Biochemist: The target is limonene-1,2-epoxide hydrolase from Actinomycetes: MSAEIEVVHRFLGRLQEMDAAGAVDLCADDVIYQNVPLPAARGRKAVRRQLRAMTRLGTGFEVEMVNIAANGPVVLTERVDVLRRKNFSMEFWVCGTFEVRDGKIVLWRDYFDWPTFLASGVRGAGRAAMGAVARRRAAR

The starting design is a 72-residue minibinder: MLEGMTAKELFEYLYNRAFEDDPKTQELLSELFKEKFGKPIEPMEKFAFLAFLNININSPELQDKIKKFFEQ

Here is the predicted structure of the unmutated complex.
Amino acid sequence: MSAEIEVVHRFLGRLQEMDAAGAVDLCADDVIYQNVPLPAARGRKAVRRQLRAMTRLGTGFEVEMVNIAANGPVVLTERVDVLRRKNFSMEFWVCGTFEVRDGKIVLWRDYFDWPTFLASGVRGAGRAAMGAVARRRAAR
Amino acid sequence: MLEGMTAKELFEYLYNRAFEDDPKTQELLSELFKEKFGKPIEPMEKFAFLAFLNININSPELQDKIKKFFEQ
């Protein structure tokens, strides 16, 4: 396993622990984070802001690594990511590119299936409502 | 201050502020979402809705709504 792949695993591991600050510690000062086709966040401060938003909104973040490969400093990933909040979850396929320099992430660029991601958000909201109803019925 | 912004500049302004503690931007996103989908926006829907707005930002009606909202 390349050192670059190890950095990516560690970075995603810290996010799965909901540790945004720890994840940012693995980022270079000039890191770029982008969810294509949205604008890039540039620099650790901007990236910290986005990661904090993600970790404050949810109670869980999970990554299933389907494929990972390195080409020198570049790490390519295929993942299924899950964002959770109570009974609400959003599951989505992601292909993402990382670049690692001197043990730090300088690029994190993800490509999402946006139609599925949007539809998953709507289904997750409905699922949360049904979970709350089921819990009330069970608690009687 | 938002006068003269291109569609791209306007969306980038909005997108960057969506991750700040900016109550005006949060209120705008909520109003636009409710207008479109008939329900309050949930926090986890914000990212997906920003992607939706990006696709539609060339709409003059949407640009005008955003600009007028921030002028209030």

Which site are we looking at?

Structural biologist: A largely hydrophobic surface that includes the target's strand residues N35 and F112, loop residues P37, L38, P39 and V122, and helical residues W114, F117 and L118. Its arginines include R49, R56, R85 and R123. Every structure and binding outcome here is an in silico prediction rather than a measurement. The starting design, our current lead, has no reliable pose on the target.

Biochemist: Is predicted binding preserved, improved or reduced after the binder replacements Y15->L and E20->S?

Structural biologist: Reduced. Helix 1 loses an aromatic ring and the following loop loses a charge. Neither design docks convincingly, so contacts can't tell us why.

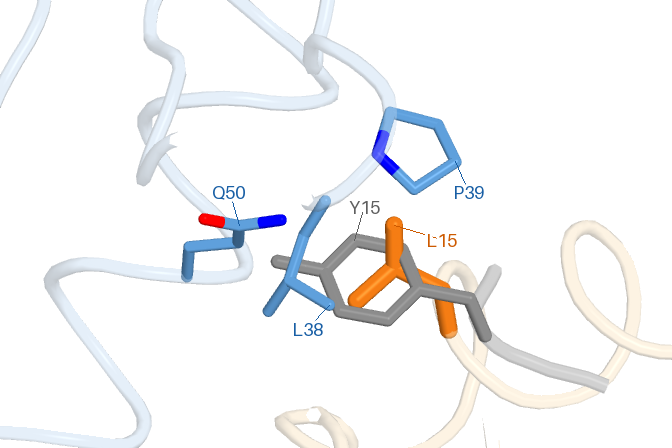
Binder Y15->L with target L38, P39 and Q50; close-ups show the old side chain in gray, the new in orange and target residues in blue. Only one of the repeated predictions is pictured each time, with dashes for its possible hydrogen bonds; some don't hold up in repeat predictions, and the text doesn't count them.

Biochemist: Is the variant with E31->I, F37->Y, M44->Y and D64->E predicted to bind worse than the current lead?

Structural biologist: Yes, worse. These replacements span helices 2, 3 and 4, and the binder still finds no definite placement.

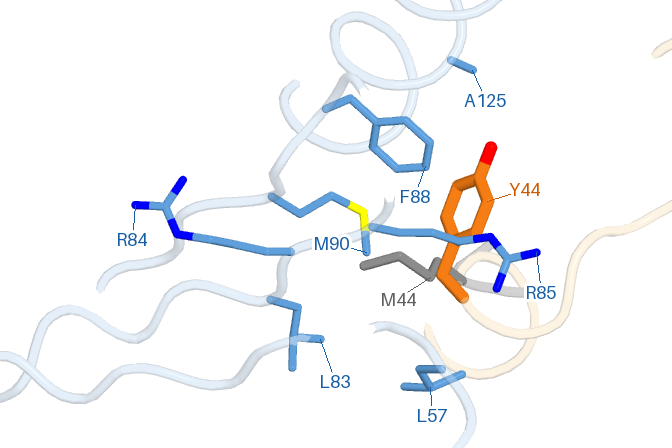
Binder M44->Y with target L57, L83, R85 and F88.

Biochemist: Claim: E20->R, M44->P and E45->N make a better predicted binder. Agree or disagree?

Structural biologist: Disagree; it's expected to bind worse. The loop charge reverses, and helix 3 gains a proline, which could disturb its backbone. With no trustworthy pose, that is only a guess.

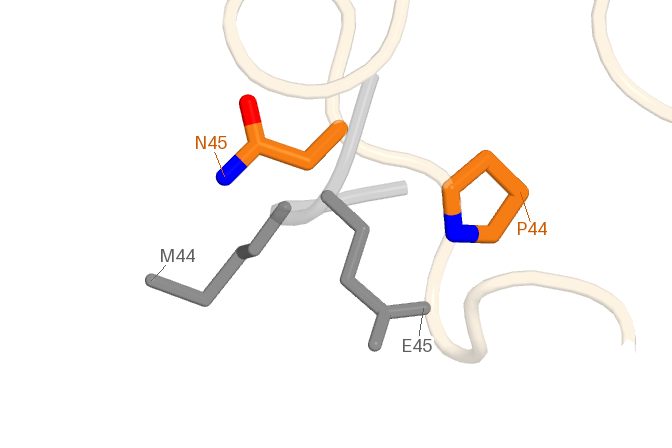
Binder M44->P and E45->N, with the old binder laid onto the new pose and no target residue close enough to draw.

Biochemist: True or false: Y15->L with N54->I strengthens predicted binding.

Structural biologist: False; it gets weaker. Helix 3 gains a branched hydrophobic side chain while helix 1 loses its tyrosine, and the docking stays uncertain.

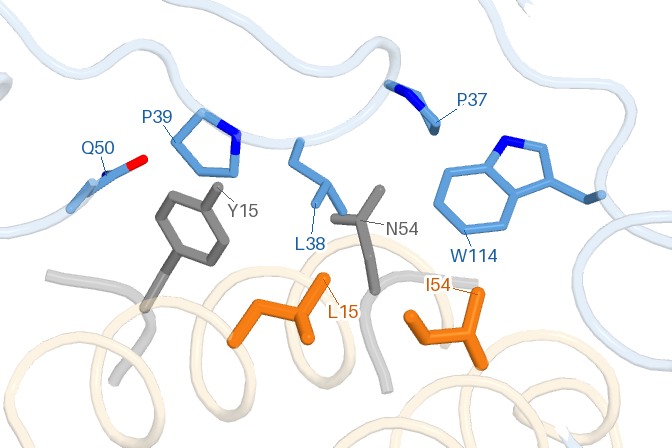
Binder Y15->L and N54->I with target P37, L38, P39, Q50 and W114.

Biochemist: Would a variant with F11->Y, E12->V and P43->F lose grip on the target?

Structural biologist: Yes, its predicted grip would loosen. It adds a hydroxyl and a valine to helix 1 and a ring to helix 3, without settling onto the target.

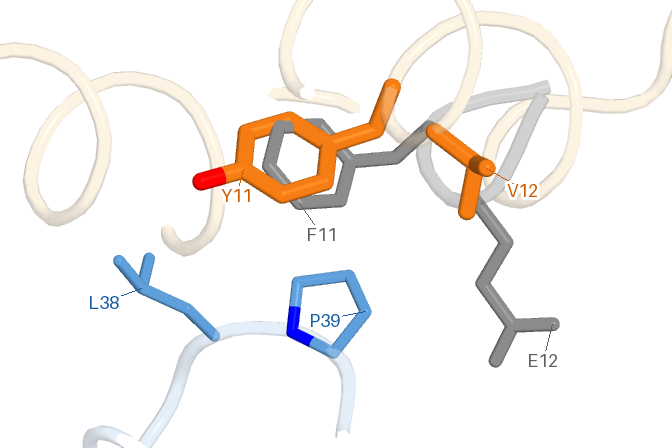
Binder F11->Y and E12->V with target L38 and P39.

Biochemist: What happens to predicted binding with E12->L, E20->D, F47->Q and A48->K?

Structural biologist: It's reduced. Two nonpolar neighbors in helix 3 turn polar, which might suit an oily site poorly, but there are no dependable contacts to check.

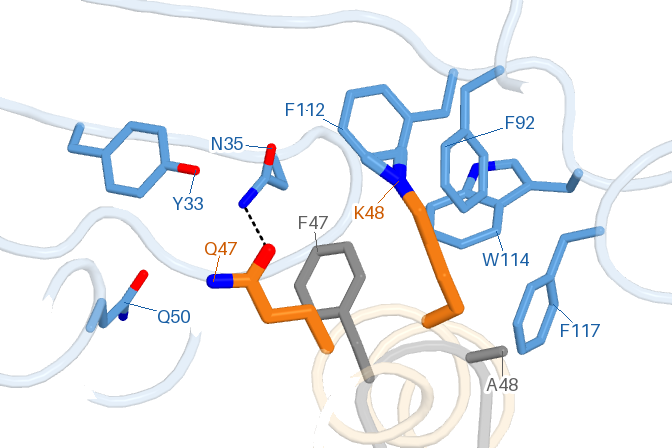
Binder F47->Q and A48->K with target N35, F112, W114 and F117.

Biochemist: Does the variant with E12->D, F19->Y, P43->H and A48->L fall behind the current lead?

Structural biologist: Yes, its modelled binding is worse. The helix 1 replacements are conservative and those in helix 3 add bulk. No clear interface emerges.

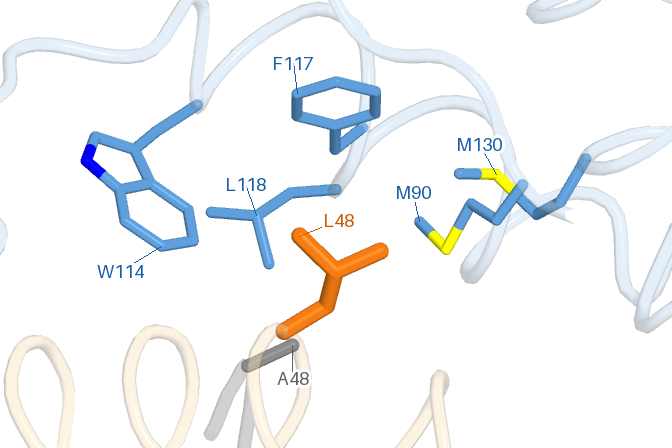
Binder A48->L with target M90, W114, F117 and L118.

Biochemist: Claim: P43->R plus F47->L improves on the current lead. Do you agree?

Structural biologist: I disagree; it's predicted to bind worse. Helix 3 gains a positive charge and loses a ring, and its position on the target remains unresolved.

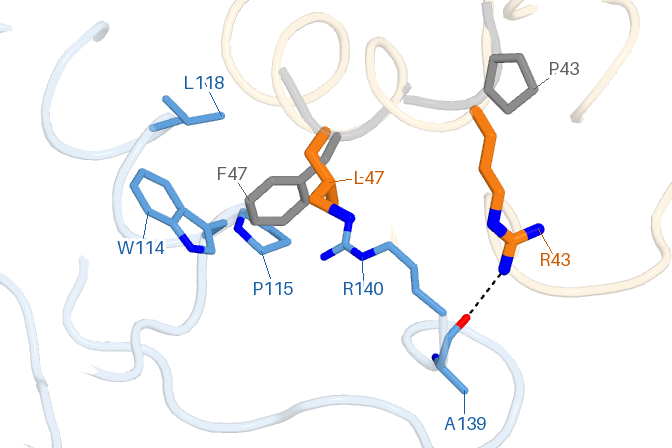
Binder F47->L and P43->R with target W114, P115, L118, A139 and R140, the old binder laid onto the new pose.

Biochemist: True or false: F11->L, E20->M and A51->G strengthen binding.

Structural biologist: False; computed binding weakens. Glycine can destabilize a helix, here helix 3, though without a credible pose I can't single it out.

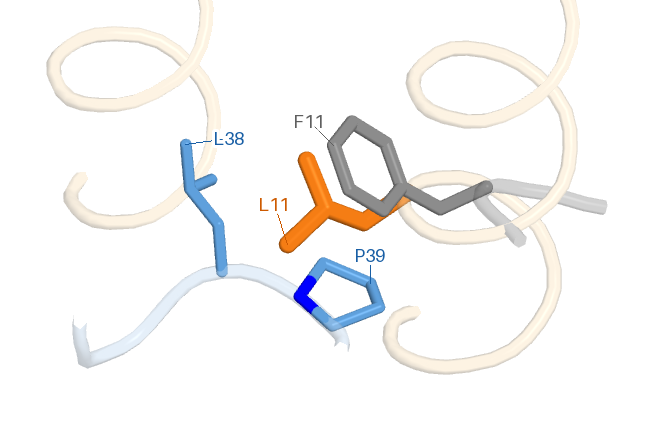
Binder F11->L with target L38 and P39.

Biochemist: Would E12->Q, F19->S and F47->D cost the binder some grip?

Structural biologist: Yes, its grip is expected to loosen. Helices 1 and 3 each trade a phenylalanine for a small polar residue. Again, no binding mode is firm enough to interpret.

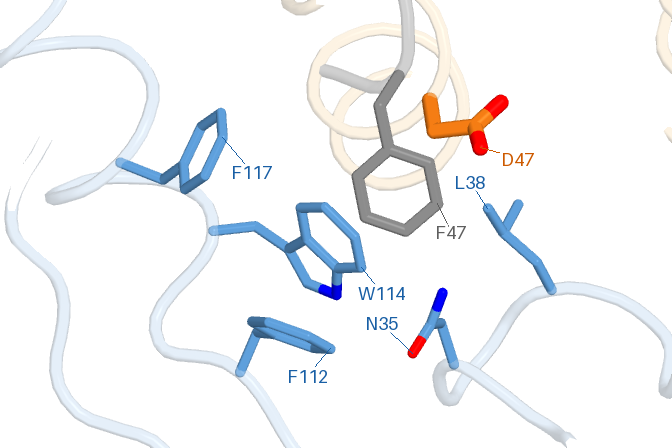
Binder F47->D with target N35, L38, F112, W114 and F117.

Biochemist: Do P43->A, F47->L, A48->F and N54->R preserve, improve or reduce predicted binding?

Structural biologist: They reduce it. All lie in helix 3, and the docking is still ambiguous. None of the replacements so far is kept.

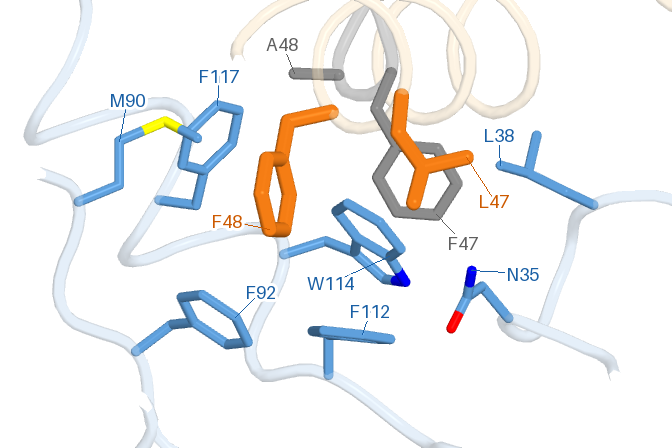
Binder F47->L and A48->F with target N35, L38, F112, W114 and F117.

Biochemist: Is the variant with K39->R, N54->F and I55->F worse than the current lead?

Structural biologist: No, it's predicted to bind far better, and it becomes the current lead with all three replacements. A defined pose now appears. In binder helix 3, F54 rests against target P37 and L38, while F55 meets target P37, W114 and L118. Broad nonpolar rings suit proline, leucine and tryptophan surfaces, so I infer that the pair anchors the helix. The binder's R39, in a loop, makes no consistent contact. Still, the replacements arrive together, so their shares are unknown.

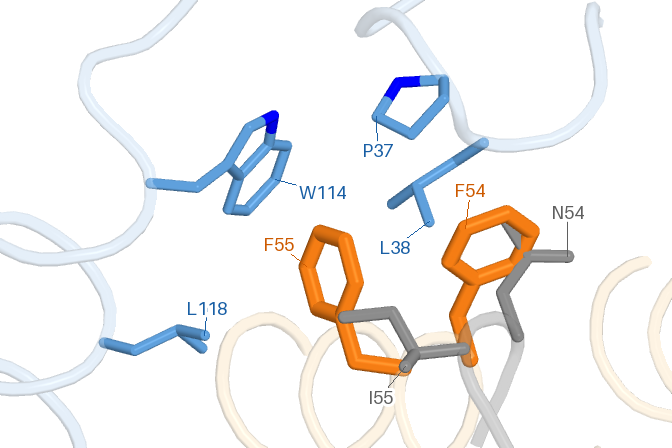
Binder N54->F and I55->F with target P37, L38, W114 and L118.

Biochemist: Claim: R39->L with P43->K gives a better binder. Agree or disagree?

Structural biologist: Disagree; predicted binding is worse, so both are dropped. Binder position 39 has no lasting contact either way, and position 43 only grazes target L57 as proline or lysine. Elsewhere, binder M44 loses its packing against target L83. Helix 3 may shift, but the contacts at the replaced positions don't explain the decline.

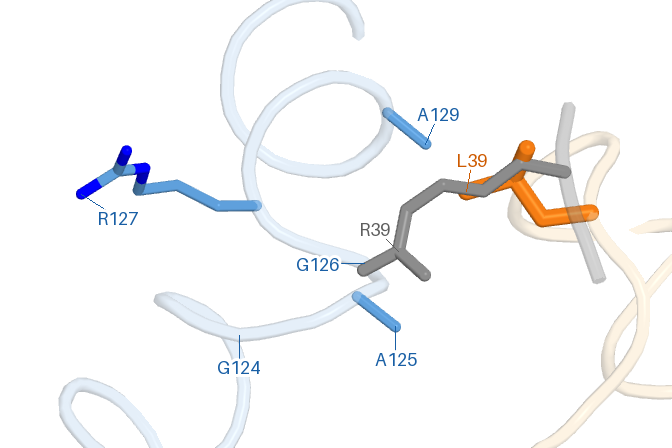
Binder R39->L with target G124, A125, G126, R127 and A129.

Biochemist: True or false: S30->E and M44->E strengthen binding.

Structural biologist: True, modelled binding improves, and this variant becomes the current lead. In binder helix 3, M44 lies against target L83, R85 and F88. E44 gives up the leucine and phenylalanine but stays on R85 and forms a salt bridge with it. Binder E45 also gains a hydrogen bond to the backbone of target R123. An acid plausibly suits this arginine-bearing edge. Position 30, in helix 2, has no regular contact before or after, though an indirect contribution remains possible.

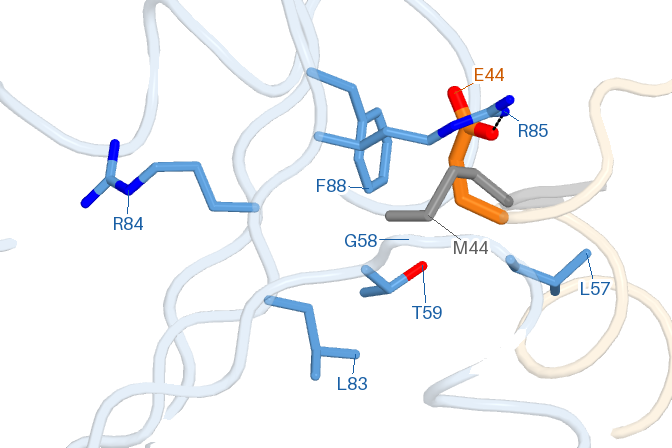
Binder M44->E with target L57, L83, R85 and F88.

Biochemist: If a variant carried F19->M, F37->H, F47->L and A48->H, would it lose grip?

Structural biologist: Yes, its predicted grip would loosen greatly, so the current lead stays. In binder helix 3, F47 nestles among target N35, L38, F112, W114 and F117, whereas L47 only brushes the first two. In helix 2, H37 loses the phenylalanine's contact with target V122. In helix 1, M19 keeps target Q50 but loses A53.

Next to position 47, binder A48 touches target F117 and G121; H48 adds L118 and a hydrogen bond to the F117 backbone. Binder D21 gains a salt bridge to target R49, but binder E20 leaves R49, E44 loses its bridge, and E45 leaves target V122. Lost aromatic packing probably outweighs the new polar bonds, though no replacement is isolated.

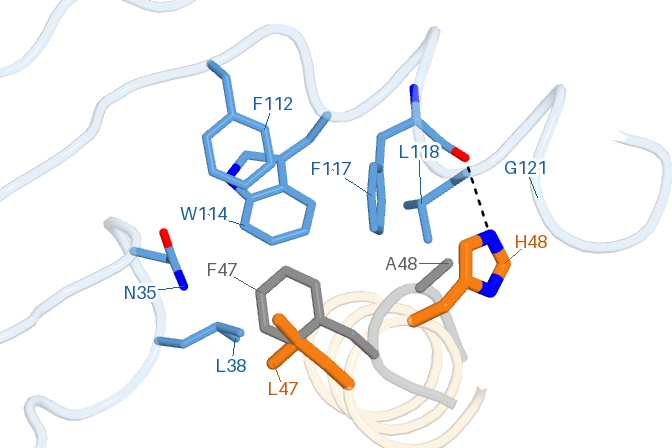
Binder A48->H and F47->L with target N35, L38, F112, W114, F117, L118 and G121.

Biochemist: Is predicted binding preserved, improved or reduced with E20->M, P43->F and A48->V?

Structural biologist: Reduced, and none is kept. The binder's loop residue E20 lies along target R49, which M20 scarcely reaches. In helix 3, P43 skims target L57 and R85, while F43 leans on target A53 and R56 instead. V48 adds target L118 and V122 to the alanine's contacts. Extra contact evidently doesn't guarantee a gain. Removing an acid beside an arginine may hurt, or the larger side chains may crowd the helix.

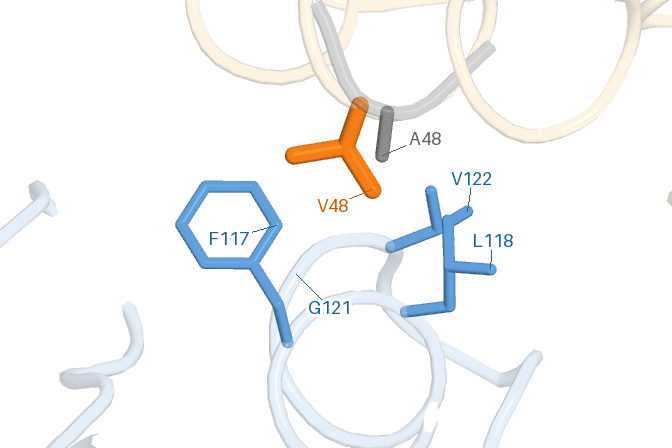
Binder A48->V with target F117, L118, G121 and V122.

Biochemist: Is the variant with E31->I, F52->I, S59->N and F70->Y worse than the current lead?

Structural biologist: No, it's expected to bind better, and all four are kept. In binder helix 3, F52 hardly touches target L118, while I52 packs against it, perhaps because the compact branched chain fits better. Positions 31 in helix 2, 59 in a loop and 70 in helix 4 have no persistent target contact before or after, but could act through the fold. Binder E44 loses its salt bridge to target R85, so that bridge seems dispensable.

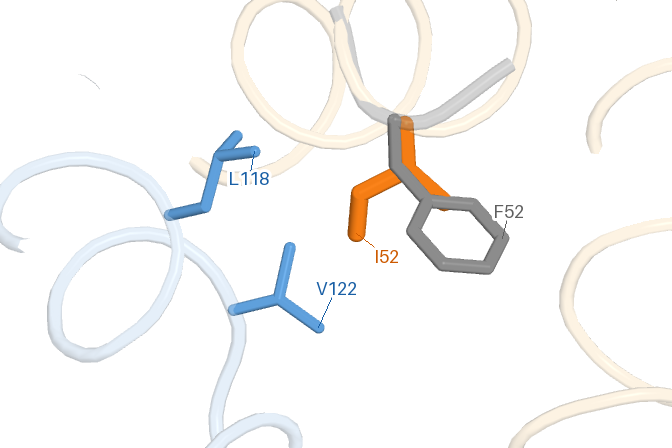
Binder F52->I with target L118 and V122.

Biochemist: Which design comes out best overall?

Structural biologist: That last variant, with a confidently modelled interface and far better predicted binding than the start: MLEGMTAKELFEYLYNRAFEDDPKTQELLEILFKEKFGRPIEPEEKFAFLAILFFNINNPELQDKIKKFYEQ

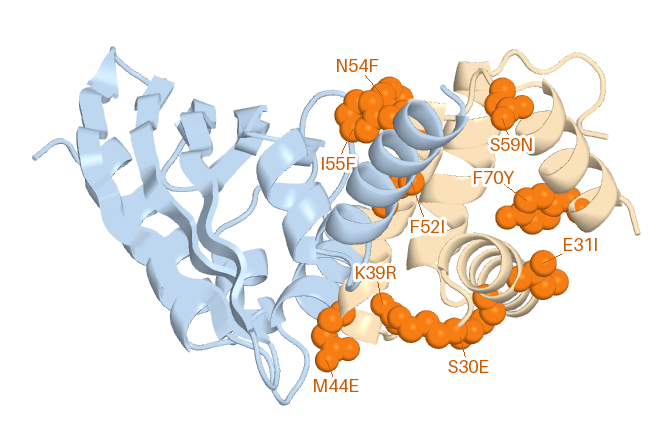
The final complex, with the target pale blue, the binder pale orange and side chains that differ from the start as orange spheres.

Biochemist: So what does this target want from a binder?

Structural biologist: The predictions favor a hydrophobic face on helix 3. Binder F54 and F55 cover target P37, L38, W114 and L118, and binder F47 reaches target F112, W114 and F117. Between these rings, small A48 and A51 sit against target F117 and W114 respectively, and branched I52 meets target L118. Further aromatics flank the helix: binder F11 and Y15 on target L38 and P39, F19 on Q50 and A53, and F33 and F37 on V122.

Around the edge, they favor acids near the target's arginines. Binder E20 lies against R49, E44 against R85, and E42 forms a salt bridge with R123. Binder E45 and R39 hydrogen-bond to that arginine's backbone, although R39 brings a like charge close. Binder P43 uses its own backbone to bond with target R56.

The predictions disfavor combinations that remove the rings at binder positions 19, 37 and 47, enlarge A48, or replace P43 or E20. Those replacements always come in groups, so each warning is tentative.